The target is a bacterial hemimethylated DNA-binding domain-containing protein.

Target sequence: MSGSIGSSNGQSRDGSGAEARALFSPGQLIHHRLFDYRGVIVDVDATCQASEEWYERVARSRPPRDQPWYHVLVHGATHMTYVAQRNLEPDESGQPIAHPLLDHFFSVFREGRYETGDPVN

Starting minibinder sequence: QPPKTWFDRLVDALKKLFRRLGLKLEVNKAELTLTFIPNKDNKAANDAAPAEMAATFKRLKAEWRASQ

This is the structural model for those sequences.
Amino acid sequence: MSGSIGSSNGQSRDGSGAEARALFSPGQLIHHRLFDYRGVIVDVDATCQASEEWYERVARSRPPRDQPWYHVLVHGATHMTYVAQRNLEPDESGQPIAHPLLDHFFSVFREGRYETGDPVN
Amino acid sequence: QPPKTWFDRLVDALKKLFRRLGLKLEVNKAELTLTFIPNKDNKAANDAAPAEMAATFKRLKAEWRASQ
Repeated sequence: MSGSIGSSNGQSRDGSGAEARALFSPGQLIHHRLFDYRGVIVDVDATCQASEEWYERVARSRPPRDQPWYHVLVHGATHMTYVAQRNLEPDESGQPIAHPLLDHFFSVFREGRYETGDPVN
Repeated sequence: QPPKTWFDRLVDALKKLFRRLGLKLEVNKAELTLTFIPNKDNKAANDAAPAEMAATFKRLKAEWRASQ
């Protein structure tokens, strides 16, 4: 169980800790637990950077704001989403991602993962 | 209370970019989803948008990190 210490006043001030650590990293393929889509992570924030107004009004699953949130390119779509760590799991398919922004973030697909650099000769 | 975040700055920058290209950027309130809407009558803008969008994202993220 993750996020058990959320919103408690006992957390570290920067949100760092085993539960606040990013479980995923840029280039990693992921699957969204609730909306059942695949994607690739392009970046991560240690805590939610969306406005409190958005979170209070529209965040249906109410994921913890004090844990990592990820910028994701959605496979088979043209959009980019901002997703809480709680809603993500690793993609087990290992298949490439189809997205118009993909080649502008990554240049290599290797062993089920995208990378930003060219391989050495 | 809620400060303007780098995500809010990203949305603002992308709206300005897409206005210049004559394209629409949709922001979905139910999830923070930024959807590029192609203009079927403007292939040049459609072709340029992904690179410009990625460059804008990378620039703002780098500025955010430098300010931490």

All structures and binding effects described here are computational predictions, with no experimental measurement behind them.

The first mutant, R65Y, leaves predicted binding essentially unchanged. Near the end of the binder's second helix, arginine forms a salt bridge with target D43, and tyrosine replaces this with a hydrogen bond. Binder K61 gains its own salt bridge to D43, which may compensate. The starting design remains the running best.

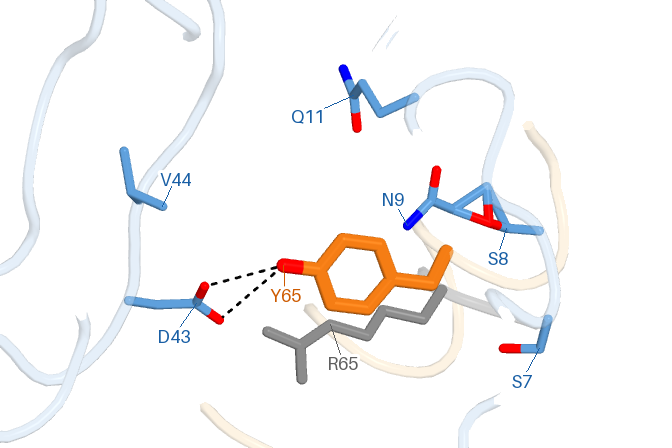
R65Y near target D43 and V44, with the old side chain in gray, the new one in orange and target residues in blue. In every panel, a dashed line is a polar contact in that particular model; the text goes by what most predictions agree on, which may be fewer bonds.

K29R/L34I comes out ahead in the prediction and becomes the running best. Binder loop residue 29 keeps its backbone hydrogen bond to target W54, and residue 34, in the second strand, keeps its backbone pairing with target M80. The neighbouring binder T33 now forms a hydrogen bond with target T81 in place of a packing contact. Isoleucine is β-branched and favors strands, so it may steady the pairing, but the two mutations cannot be credited separately.

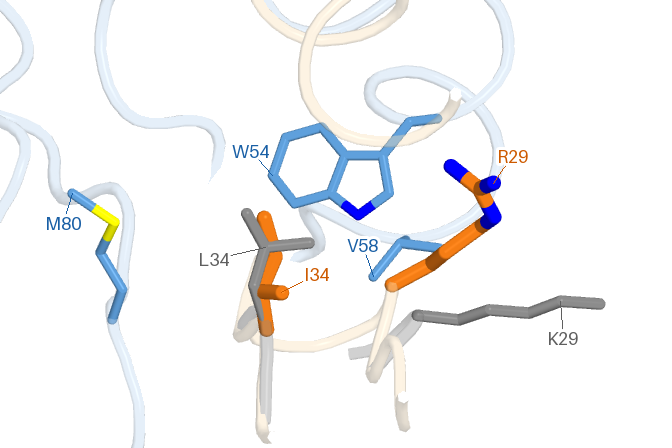
K29R and L34I with target W54, V58 and M80.

With F57Y, in the second helix, predicted binding is sharply reduced, and the mutation is dropped. Phenylalanine sits against target V42, D43, H71, M80 and F105, whereas tyrosine loses V42 and D43. The side chains differ only by a hydroxyl, which suggests that this largely nonpolar pocket has little room for an added polar group.

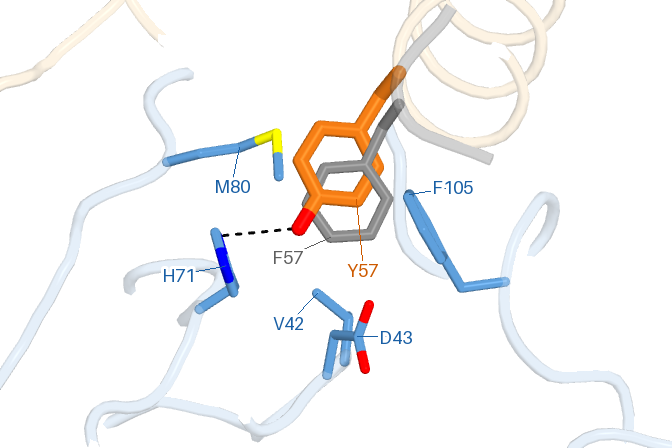
F57Y among target V42, D43, H71, M80 and F105.

L32I, in the second strand, ranks far lower than the running best. Leucine lies against target A50, W54 and Y82. Isoleucine keeps the aromatic contacts and the backbone pairing with Y82 but exchanges A50 for target V58, and both it and binder T33 lose hydrogen bonds to target T81. Branching close to the backbone may shift the strand, at a cost that new hydrogen bonds from binder E31 to target H32 and Y37 do not repay.

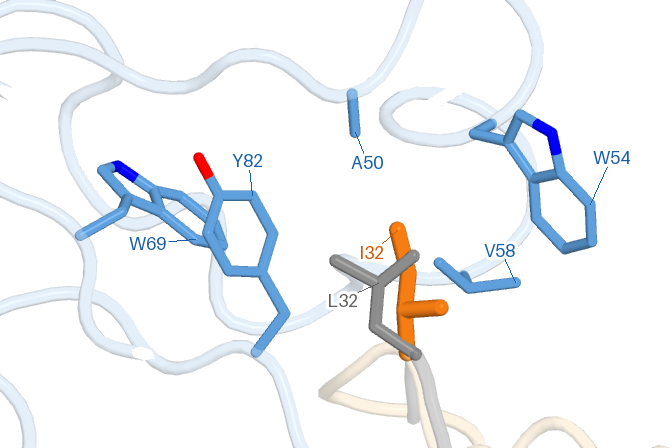
L32I with target A50, W54, V58, W69 and Y82.

The double mutant F7L/P50R is predicted to bind about as well as the running best. In the first helix, residue 7 keeps target Y82 and trades Q49 for A50 and W54. In the second, arginine retains proline's contacts with target P100 and L101 and also reaches H104. Binder L32 and A51 lose their contacts with target A50 and H104, respectively, so gains and losses may cancel. Neither mutation is kept.

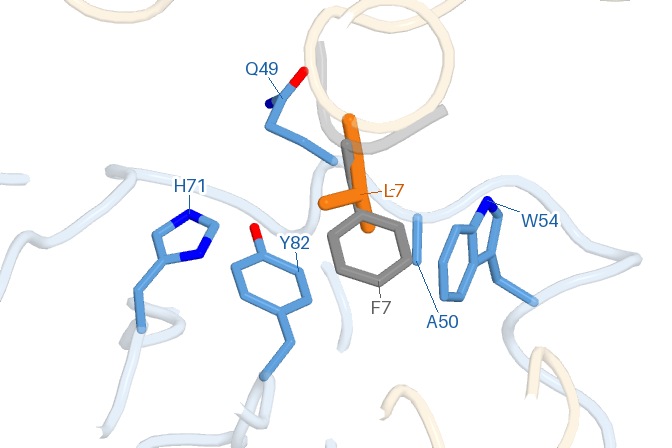
F7L with target Q49, A50, W54, H71 and Y82.

Predicted binding is improved by W6Q, which joins K29R/L34I in the running best. Tryptophan at this first-helix position donates a hydrogen bond to target D45 and rests against Q49 and H71, while glutamine retains only Q49. The contacts alone do not explain the gain. Possibly a smaller, flexible side chain lets the helix settle more comfortably against the target.

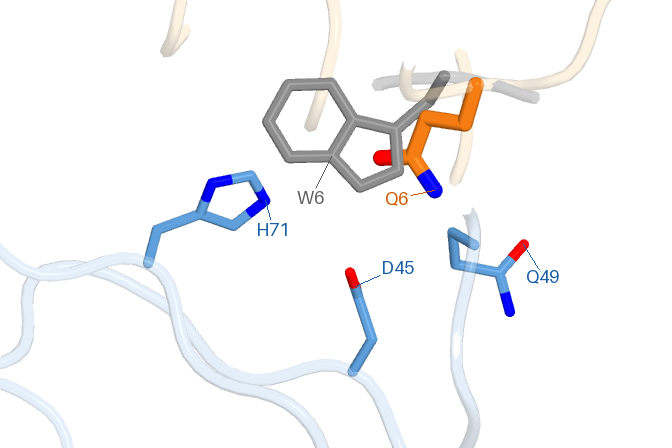
W6Q beside target D45, Q49 and H71.

R29F makes no appreciable difference to the modelled interaction. In the running best, this loop arginine only grazes target W54 and V58, and phenylalanine makes fuller contact with W54. An extra aromatic contact from the loop appears to be worth little, and arginine stays.

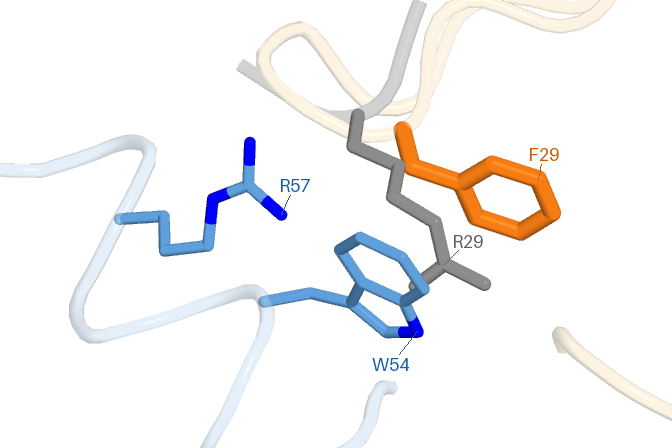
R29F near target W54 and R57.

Q6W/A30P falls far behind in the prediction. The restored tryptophan regains target D45 and H71, and in the binder loop, where alanine only skimmed target V58, proline meets target F35. However, the backbone pairings of binder F7 with target Q49 and of binder F36 with target T78 are lost. Undoing W6Q presumably costs something, and proline may also constrain the loop, although its effect is not tested alone.

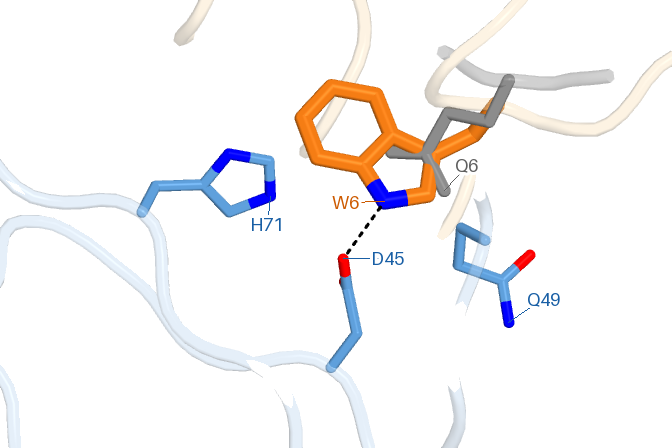
Q6W beside target D45, Q49 and H71.

The modelled interaction gets much weaker with I34F. The backbone hydrogen bond to target M80 survives, but farther along the strand binder F36 loses its backbone bonds to target T78. Since leucine and isoleucine are both accommodated at position 34, the larger ring may be pushing the end of the strand away. Isoleucine is retained.

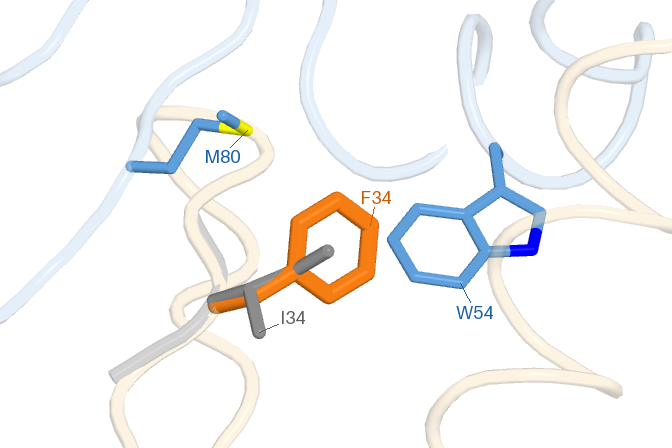
I34F with target W54 and M80.

F7Y is predicted to bind better and is carried into the running best. Like phenylalanine, tyrosine pairs through its backbone with target Q49 and touches Y82, but it also lies against target A50, W54 and H71. No hydrogen bond is evident for the new hydroxyl, so the benefit probably comes from fuller seating of the ring. The same substitution thus has opposite predicted effects at binder positions 7 and 57.

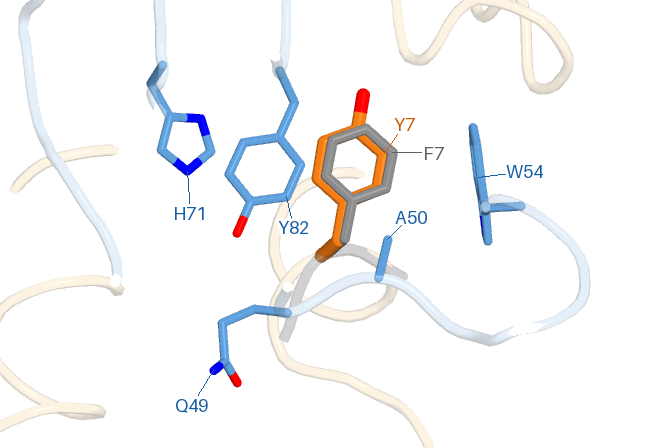
F7Y among target Q49, A50, W54, H71 and Y82.

At the same position, Y7D ranks far lower. Aspartate keeps only the contact with target A50, giving up W54, H71, Y82 and the backbone bond to Q49. Binder D8 and V27 also lose hold of target W54. A short, charged side chain seems poorly suited to covering this aromatic surface, and tyrosine stays.

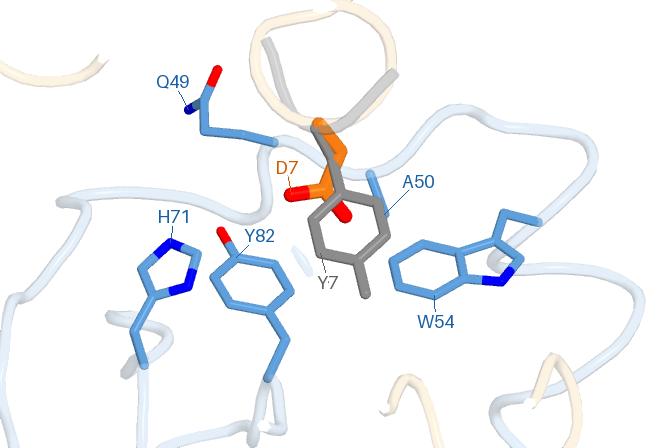
Y7D among target Q49, A50, W54, H71 and Y82.

For A30V/A54L, predicted binding is greatly reduced. Valine in the loop gains a backbone hydrogen bond to target W54 and firmer contact with V58, but binder Y7, D8 and V27 all lose W54. In the second helix, alanine fits against target H104 and F105, whereas leucine touches only F105. Either enlargement could displace its neighbours, and neither is kept.

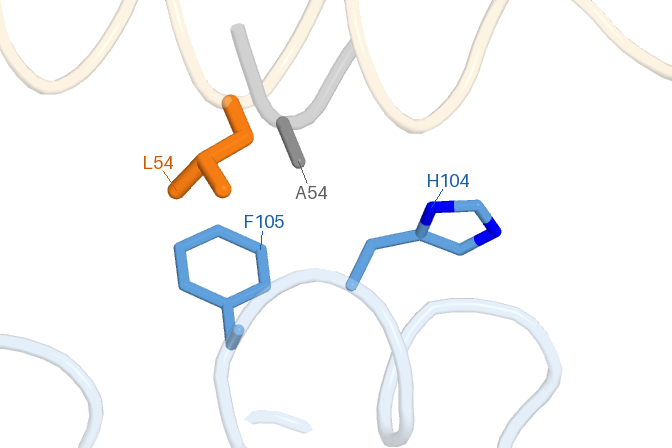
A54L facing target H104 and F105.

P50A comes out about level with the running best. Alanine only brushes target P100 and L101, against which proline rested, while binder F36 shifts its packing from target T78 to P100. Close contact from position 50 appears dispensable, though removing it offers no advantage.

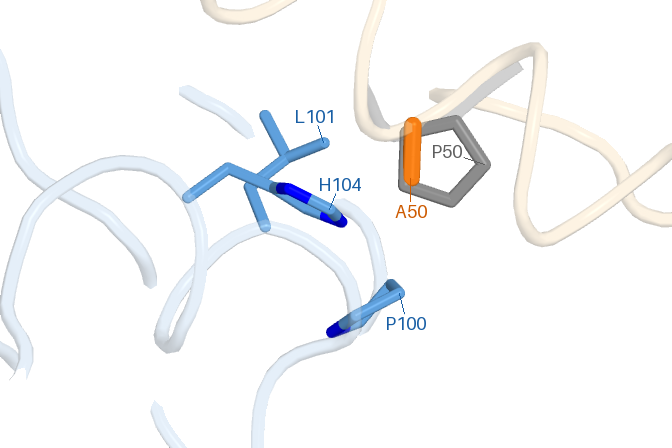
P50A near target P100, L101 and H104.

L32A/F36S, which shortens two side chains of the second strand, is predicted to bind far worse. Alanine still touches target W54 but loses W69 and Y82, including the backbone pairing with Y82. Serine makes no lasting contact, whereas phenylalanine held target T78 through packing and backbone bonds. Binder Y7 also loses target W54 and H71. The strand seems to loosen at both ends, although the share of each mutation is unknown.

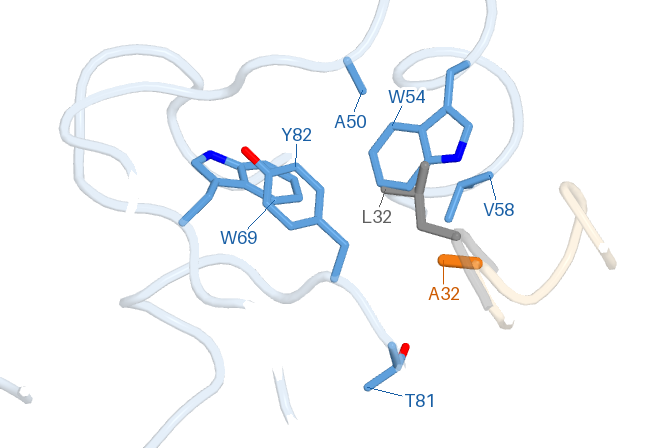
L32A with target A50, W54, V58, W69, T81 and Y82.

Predicted binding is effectively unchanged by P50I. Isoleucine covers target P100 and L101, as proline does, and adds H104. Together with the alanine and arginine mutants, this points to a tolerant position where more contact brings little return. Proline remains in the running best.

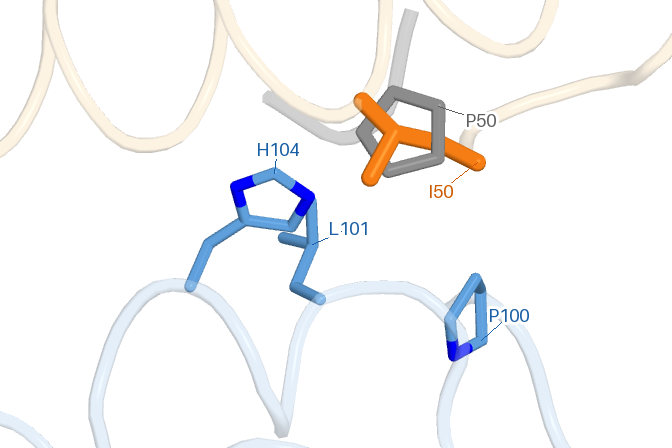
P50I near target P100, L101 and H104.

R29D/F57D ranks far below the running best. The binder can no longer be placed reliably on the target, so its new contacts cannot be read. Arginine had lain against target W54, and phenylalanine had filled the pocket around target V42, M80 and F105. Putting a carboxylate in that pocket is a plausible cause, given the sensitivity seen with F57Y, but R29D may contribute.

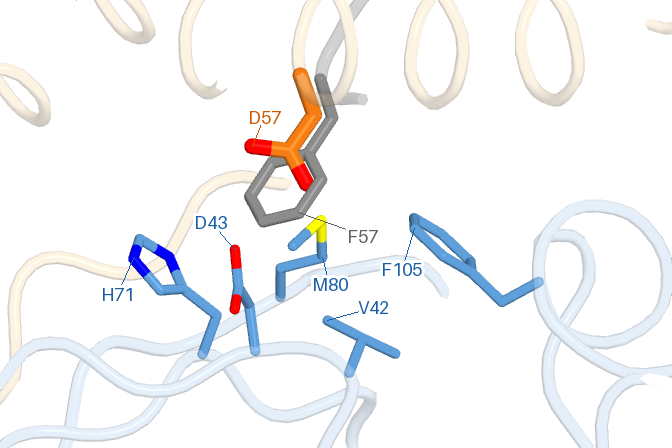
F57D with target V42, D43, H71, M80 and F105.

With D8W, in the first helix, the modelled interaction is about as strong as before. Aspartate's hydrogen bond to target W54 gives way to tryptophan contacts with target A50 and S51, while binder Y7, V27 and L32 lose their packing against W54. The newly covered surface may offset these losses, and the mutation is not adopted.

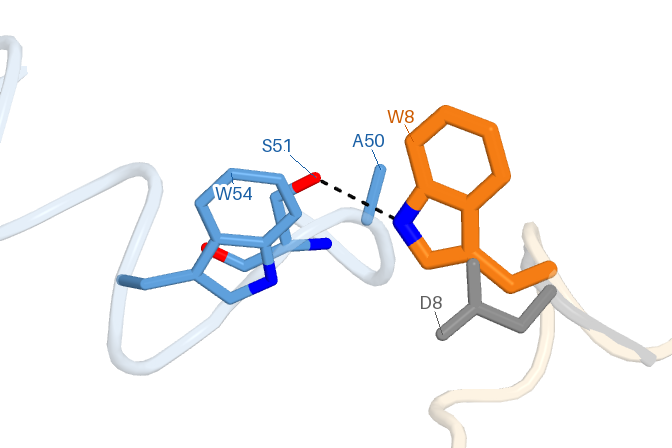
D8W beside target A50, S51 and W54.

The best design overall is W6Q/F7Y/K29R/L34I, which is predicted to bind far better than the starting design and has a confidently modelled interface.

Final sequence: QPPKTQYDRLVDALKKLFRRLGLKLEVNRAELTITFIPNKDNKAANDAAPAEMAATFKRLKAEWRASQ

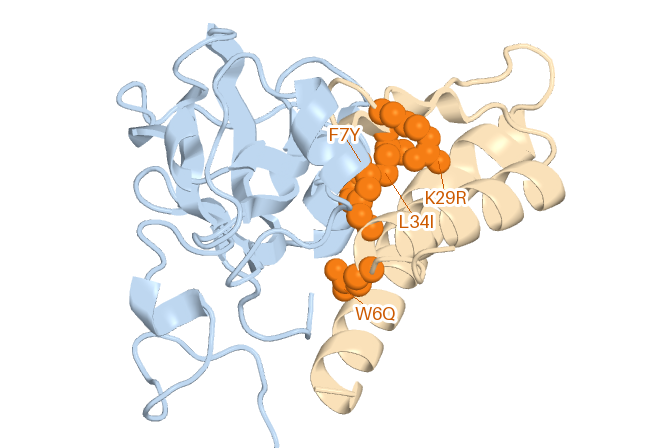
The final complex, with the target in pale blue, the binder in pale orange and the side chains that differ from the start as orange spheres.

For this target, the predictions favor a binder whose strand pairs with the target backbone, flanked by well-fitted nonpolar and aromatic side chains. Binder L32, I34 and F36 pair with target Y82, M80 and T78, respectively. Leucine is preferred at 32 and an aliphatic residue at 34, while phenylalanine at 36 is supported only by a double mutant. In the first helix, tyrosine at 7 best covers target A50, W54, H71 and Y82, and glutamine is preferred to tryptophan at 6. The second helix calls for phenylalanine at 57, in the pocket lined by target V42, M80 and F105, and possibly a small residue at 54. Binder K61 and R65 form salt bridges with target D45 and D43, although tyrosine serves about equally at 65.

Binder positions 8, 29 and 50 accept the single substitutions tried, without predicted gain. The changes to avoid are a hydroxyl, and probably a charge, at 57, aspartate at 7, isoleucine at 32 and phenylalanine at 34. Shortening 32 and 36 together is also disfavored, as are both double mutants that replace binder A30. Across the series, the predictions favor preserving backbone pairing and close fit over simply adding contacts.